# Substitutions in a minibinder against a DUF1476 protein

The target was a DUF1476 domain-containing protein from Methylobacterium.

Target sequence: MLKAFEERERAAELLFVRGEEMRFAAHCYAVRSLAAYAMRKLGVDGQTSEAYARALIATLIEGVADDEALITRVQADLAANGVDVPLAELRIELMRSTAQTAGAAGLMSAELNQSSRSQPVV

Starting binder sequence: GPETRRIVAGMSIGQLHRAFKTVQRQIQALRRLENRAEAAGDHEAAADYAEQASQLVDVGLEIVDRVKEIADEARQ

This is the structural model for those sequences.
């Protein structure tokens, strides 16, 4: 228990150190989660779901799309397979996944840094 | 490949983030060269640029996979 707690604190500290790094990590994870969400609606197996997740991440790597373009592509892919999902639902799911991932570590980061206004260096 | 996996295994989130942005810039540059070669009718050069970009996408996928591993460890 104590060792597991210390490892969780260390991992949270790594994510805590930089807001931009935290947003990057949360976004990568959230895109994978969105892909899994979409594939659950189609009832595909895990291998197909993983292949889809990698295809979505490839568009992220290519730098072609903001979040709106990404969820629009997911909507079109679902529609092509006979499943209509409102764009707003997909947007909410992406936001939820981002916040959920960031919340586990990022809330501790935000709470500790609120009194000090620091700017991300881009 | 296996070499990329070894390199990213030792990277922090900050290093992975910087590597990811570098890979993105390199892919975008290759896509511009690919488009220029295609417009000039140089399909062999265009294919070479596309292959190089494809290899960099694979590197980016390894970076994202490593980010997921770190995040999964943090959640346990």
């Amino acid at each position: 228990m104590l060792k597991a707690f210390e490892e969780r604190e260390r991992a949270a500290e790594l994510l805590f150190v930089r807001g931009e790094e935290m947003r990057f990590a949360a976004h990568c994870y959230a895109v994978r989660s969105l892909a899994a969400y979409a594939m659950r609606k189609l009832g595909v197996d895990g291998q197909t779901s993983e292949a889809y997740a990698r295809a979505l991440i490839a568009t992220l790597i290519e730098g072609v799309a903001d979040d709106e373009a990404l969820i629009t592509r997911v909507q079109a892919d679902l529609a092509a397979n006979g499943v209509d999902v409102p764009l707003a639902e997909l947007r909410i799911e992406l936001m939820r996944s981002t916040a959920q991932t960031a919340g586990a570590a990022g809330l501790m980061s935000a709470e500790l840094n609120q009194s000090s206004r620091s700017q991300p260096v881009v | 490949g296996p070499e990329t996996r070894r390199i990213v295994a030792g990277m922090s989130i900050g290093q992975l983030h910087r590597a990811f942005k570098t890979v993105q810039r390199q892919i975008q540059a290759l896509r511009r060269l690919e488009n220029r070669a295609e417009a000039a009718g140089d399909h062999e050069a265009a294919a070479d640029y596309a292959e190089q970009a494809s290899q960099l996408v694979d590197v980016g996928l390894e970076i994202v996979d490593r980010v997921k591993e770190i995040a999964d460890e943090a959640r346990q």

None of these binders was made or assayed, and all structures and binding outcomes are computed predictions.

## The outer parts of helices 2 and 3

The first substitution, A71V, replaced an alanine in binder helix 3 that only grazed the target's Tyr29. The variant came out ahead of the starting design in the prediction and became the parent. Val71 packed against target Tyr29, Thr101 and Met108, while binder Ile13 and Arg75 gained contacts with target Ala25 and Ala104, respectively. The branched side chain probably filled space that a methyl group had left open.

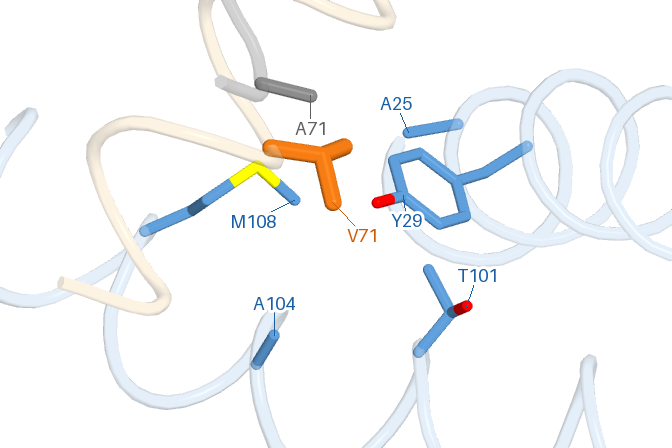
A71V near target Tyr29, Thr101 and Met108, with the old side chain gray, the new one orange and target residues blue. The close-ups each come from a single predicted structure, whose polar contacts are dashed; some don't hold up in repeat predictions, and the text doesn't count them.

In helix 2, L16Y exchanged a leucine lying at the fringe of target Phe24. The prediction placed this variant behind the parent. The tyrosine made no closer contact with Phe24, and the contacts did not explain the setback.

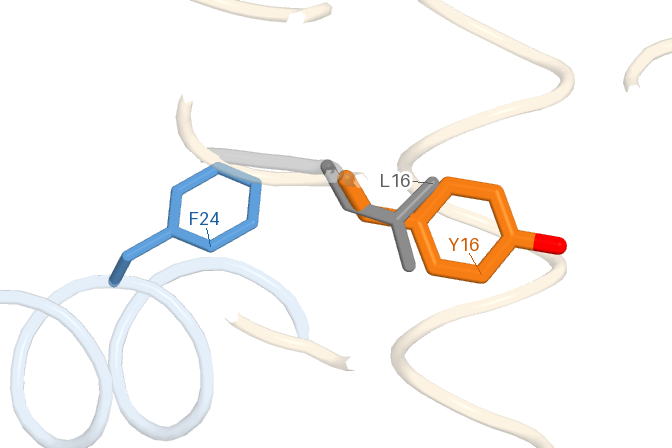
L16Y beside target Phe24.

E73D shortened a helix 3 glutamate that brushed target Glu111. Variant and parent came out about level in the prediction, and the parent was retained. Asp73 had no persistent target contact, suggesting that the original one mattered little.

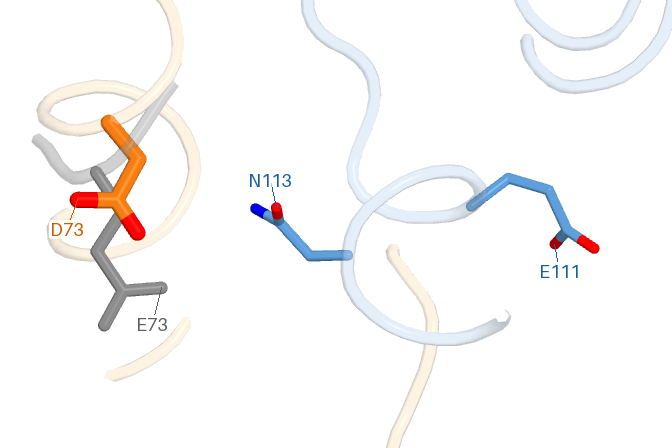
E73D with target Glu111 and Asn113.

His17 of binder helix 2 rested on target Phe24 and was replaced in H17V. This variant fell far behind in the prediction. Valine packed on target Glu21 and Phe24, and binder Lys21 gained a salt bridge to target Glu20, but binder Ile13 lost target Ala25 and binder Phe20 lost target Leu60. A flat ring may have suited Phe24, and the surrounding packing, better than a short branched side chain.

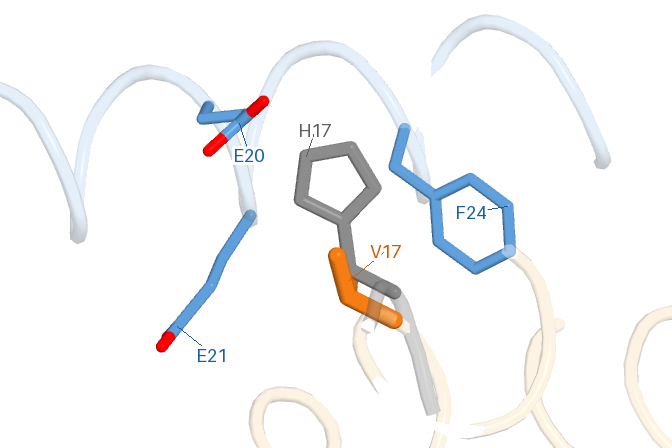
H17V with target Glu20, Glu21 and Phe24.

## Helix 3 opposite target Ile61, Arg32 and Tyr29

G60N added a side chain where the binder's glycine had scarcely reached target Ile61. In the prediction it came out far behind the parent. Asn60 packed on Ile61, while binder Ile13 lost target Ala25. A polar amide pressed against a hydrocarbon surface plausibly cost more than the contact returned.

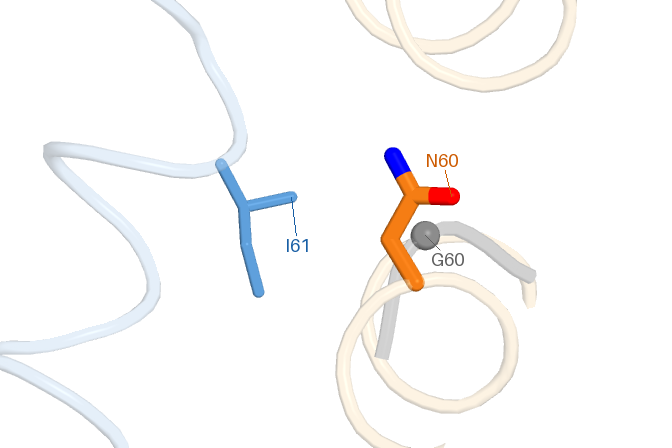
G60N beside target Ile61.

V57S + D65Q altered a valine packed on target Ala58 and Glu62 and an aspartate salt-bridged to target Arg32 and Arg54. The prediction left the pair roughly even with the parent, which stayed. Ser57 only skimmed target Ile61, and Gln65 hydrogen-bonded to Arg32. Packing gained and lost elsewhere may have balanced out, and the separate effects of the substitutions remained unknown.

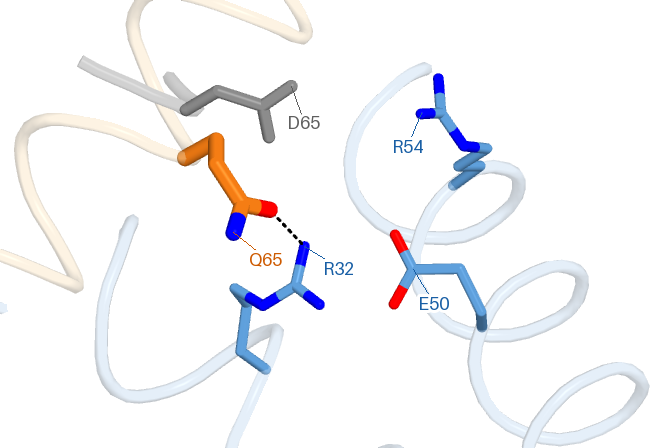
D65Q with target Arg32, Glu50 and Arg54.

D72K reversed the charge of a binder residue hydrogen-bonded to target Tyr29. It came out behind in the prediction. Lys72 found no stable partner, probably because it could not replace the carboxylate as an acceptor for the tyrosine hydroxyl.

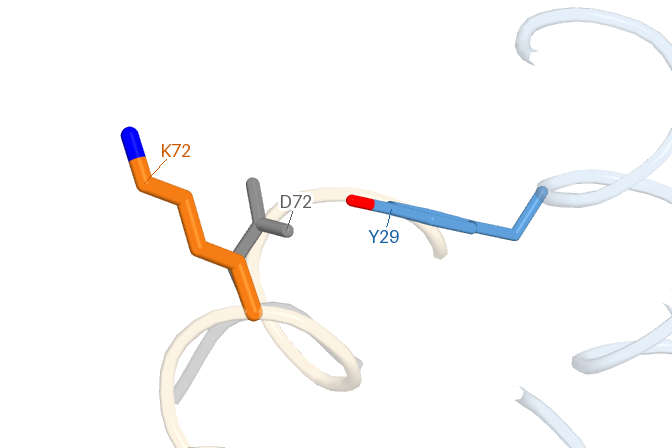
D72K beside target Tyr29.

## Contacts around target Glu62, Arg54 and Phe24

Arg31 in binder helix 2 formed a salt bridge with target Glu62, and R31L substituted leucine for it. The variant trailed far behind in the prediction. It could not be placed on the target with confidence, suggesting that the charge pair helped fix the binder's position.

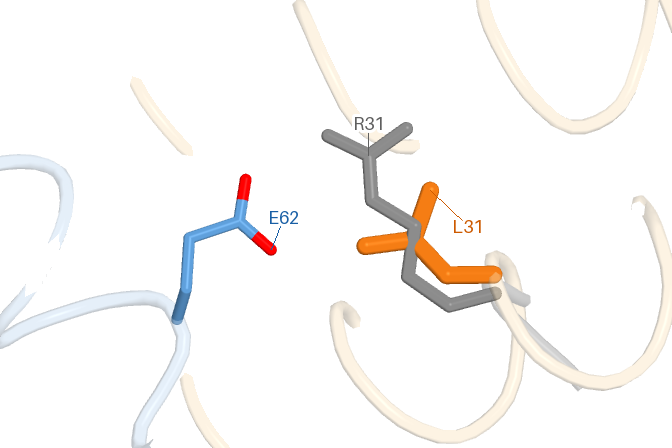
R31L, overlaid on the parent's pose, with target Glu62.

D58E lengthened a helix 3 aspartate that had no lasting target contact. This variant came out ahead in the prediction and took over as parent. Glu58 made only marginal contact with target Arg54, too little to explain the gain. Glutamate's greater preference for helices may have contributed.

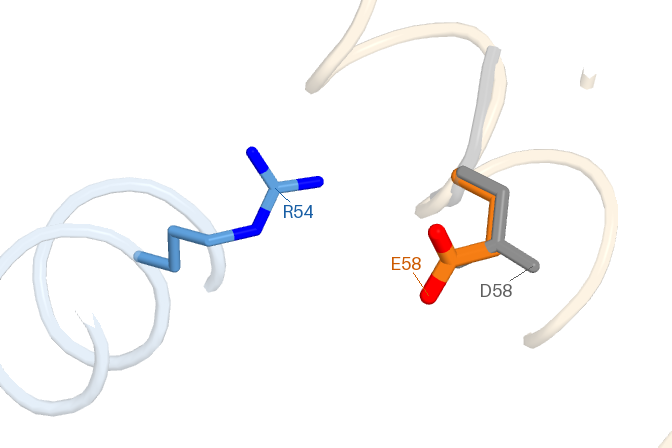
D58E beside target Arg54.

V67Y enlarged a helix 3 valine that lay against target Phe24 and Ala25. The predicted result was essentially a tie, so the parent stood. Tyr67 kept those contacts and reached target Cys28, and binder His17 gained target Glu21, but binder Ile13 lost Ala25. The site apparently accommodated a ring without rewarding it.

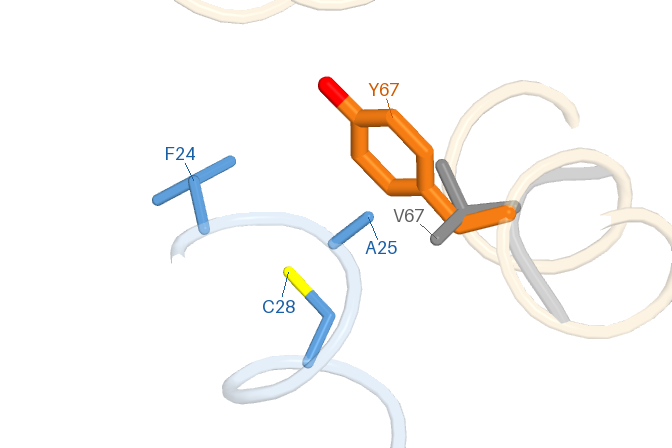
V67Y with target Phe24, Ala25 and Cys28.

Q24N + E58D shortened both Gln24 of helix 2, which hydrogen-bonded to the backbone of target Leu60 and packed on Ile61, and Glu58, which grazed target Arg54. Together they came out far behind in the prediction. The pose shifted: Asn24 bonded to the backbone of Ile61, and binder Gln28 lost its bond to the backbone of target Glu62, although Asp58 formed a salt bridge with Arg54. The shorter amide may have pulled helix 2 out of register, but the variant also undid a favorable substitution, so the cost could not be apportioned.

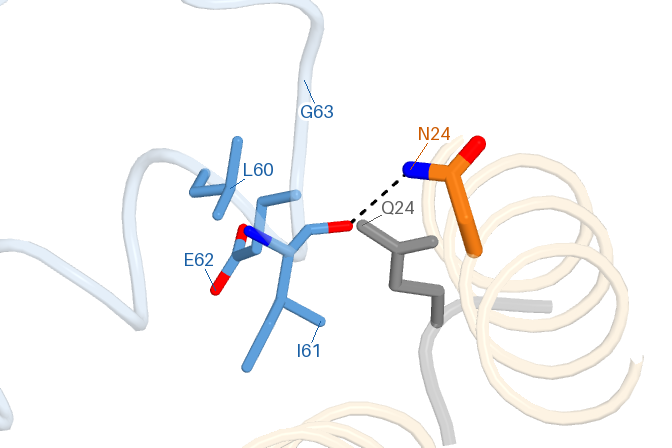
Q24N with target Leu60, Ile61, Glu62 and Gly63.

R31M put a long, flexible, neutral side chain in place of the arginine paired with target Glu62. The prediction put it far behind the parent. As with leucine, no reliable pose emerged, so length without charge seemed insufficient.

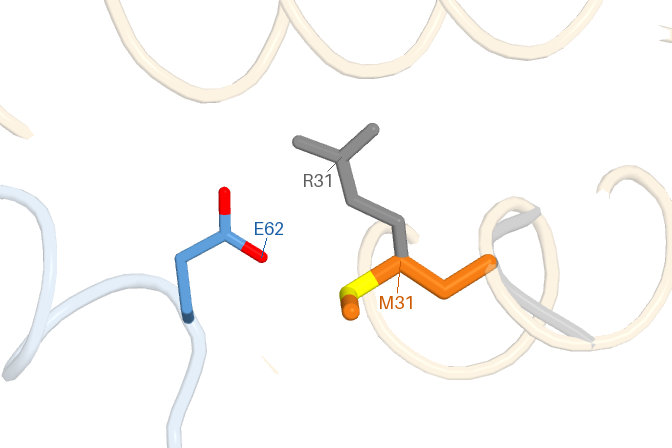
R31M, overlaid on the parent's pose, with target Glu62.

R31Q + V71A replaced the same salt-bridging arginine and trimmed the valine packed on target Tyr29 and Thr101. This combination also came out far behind in the prediction. Its placement was uncertain, consistent with the other losses of Arg31, though reverting Val71 may have added to the cost.

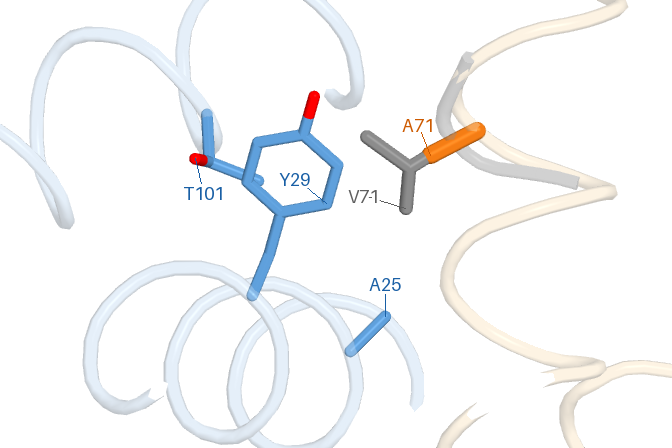
V71A, overlaid on the parent's pose, with target Ala25, Tyr29 and Thr101.

## Helix 3 from target Ile57 to Ala104

L61F + E62D changed the binder leucine packed on target Arg54, Ile57 and Ile61, along with the binder's own Glu62, which had no steady target contact. The pair came out ahead in the prediction, and both were carried into the new parent. Phe61 kept the leucine's partners and added target Ala58, while Asp62 stayed clear of the target. Binder Val57 lost Ala58, binder Ile27 lost target Glu62, and binder Asp65 lost its salt bridge to Arg54. Broader coverage of this largely nonpolar patch was a plausible cause of the gain, although neither substitution was examined alone.

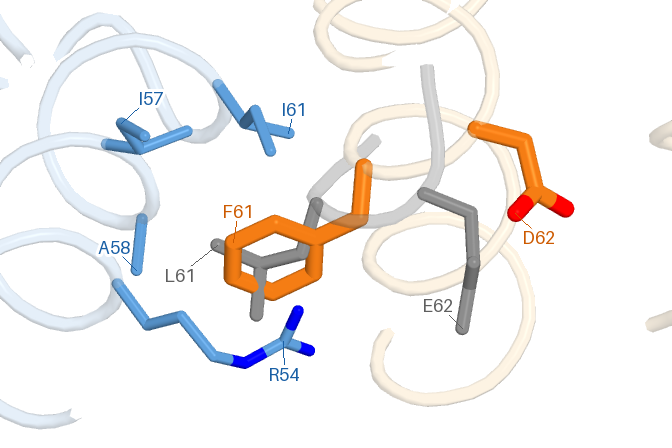
L61F + E62D with target Arg54, Ile57, Ala58 and Ile61.

F61Y + A74Q added a hydroxyl to the ring on that patch and enlarged an alanine that brushed target Ala104. The variant came out on a par with the parent in the prediction and was not kept. Tyr61 preserved the packing and hydrogen-bonded to the backbone of target Arg54, while Gln74 only skimmed target Ala104 and Ala105. The new bond may merely have repaid the cost of taking the hydroxyl out of water.

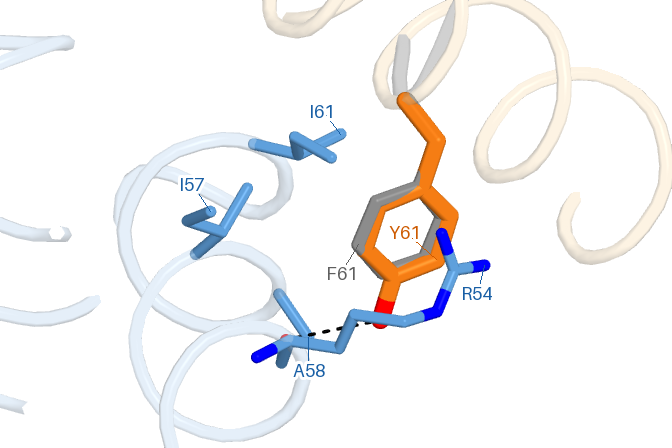
F61Y with target Arg54, Ile57, Ala58 and Ile61.

Binder Val64, seated on target Cys28 and Ile57, was enlarged by V64L. Neither design came out clearly ahead in the prediction, and the parent remained. Leu64 additionally reached target Phe24 and Ile61, and its backbone hydrogen-bonded to target Arg32. These gains were possibly offset as binder Phe20 lost target Leu60 and binder Arg75 lost its hydrogen bond to target Tyr29.

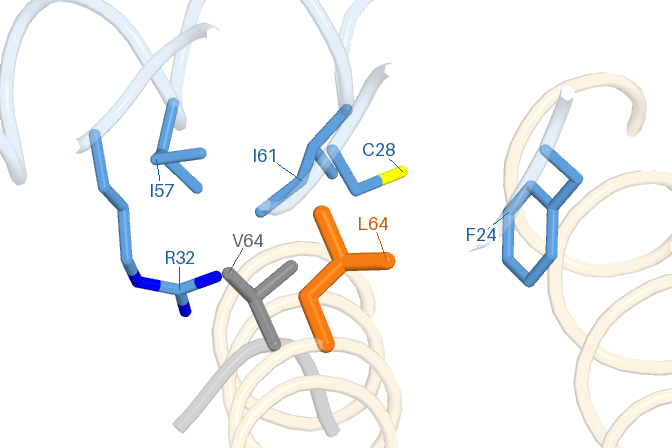
V64L with target Phe24, Cys28, Arg32, Ile57 and Ile61.

E58Q neutralized the binder glutamate at the edge of target Arg54. Its predicted standing matched the parent's, and it was set aside. Gln58 made the same faint contact, implying that glutamate's advantage over aspartate owed more to length or helix preference than to charge pairing.

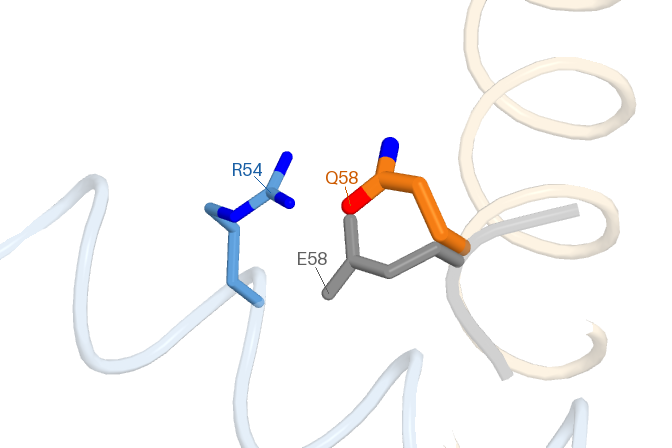
E58Q beside target Arg54.

K68Q + A74F replaced a lysine lying along target Tyr29 and Arg32 and the alanine near target Ala104. The prediction again showed little difference, leaving the parent in place. Gln68 retained the packing and hydrogen-bonded to Arg32 and the backbone of target Cys28, while Phe74 packed on target Met108. The contacts did not reveal why these additions brought no net benefit.

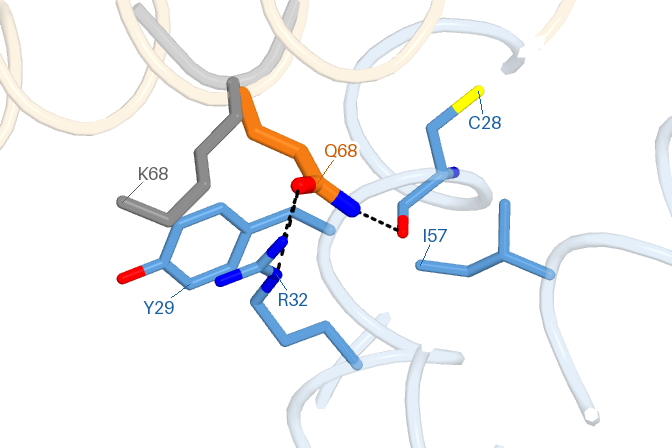
K68Q with target Cys28, Tyr29, Arg32 and Ile57.

R31S + D72F removed both the arginine bridged to target Glu62 and the aspartate bonded to target Tyr29. It came out far behind in the prediction. No dependable pose was found, as in every variant lacking Arg31, so the phenylalanine could not be judged separately.

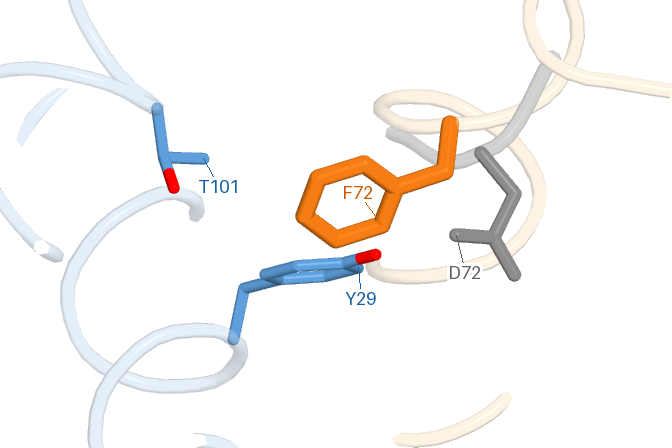
D72F, overlaid on the parent's pose, with target Tyr29 and Thr101.

## The interface as a whole

The best design carried D58E + L61F + E62D + A71V. It came out far ahead of the starting design in the prediction, with a confidently modelled interface.

Final binder sequence: GPETRRIVAGMSIGQLHRAFKTVQRQIQALRRLENRAEAAGDHEAAADYAEQASQLVEVGFDIVDRVKEIVDEARQ

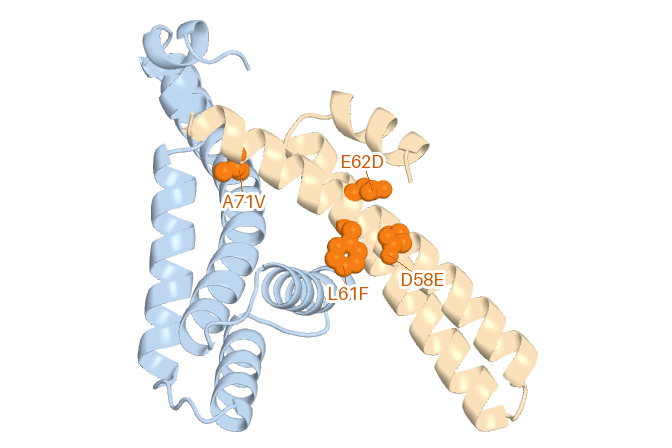
The final complex, with the target pale blue, the binder pale orange and side chains that differ from the start as orange spheres.

On binder helix 2, the predictions favored Arg31 opposite target Glu62, the full reach of Gln24 to the backbone of target Leu60, and the ring of His17 against target Phe24. Binder Ile13 and Phe20 supplied nonpolar packing, and Gln28 a further hold on the target backbone, though these were never varied.

On helix 3, they favored an aromatic residue at position 61, introduced together with Asp62, over target Ile57, Ala58 and Ile61. They also favored valine at 71 against target Tyr29 and Thr101, an acceptor such as Asp72 for Tyr29, and glutamate or glutamine at 58. Valine sufficed at 64 and 67, where extra bulk brought no predicted gain.

Above all, the predictions argued against a neutral residue at binder position 31. They also disfavored crowding Gly60 with asparagine, valine at 17, tyrosine at 16, lysine at 72, and shortening Gln24 and Glu58 together.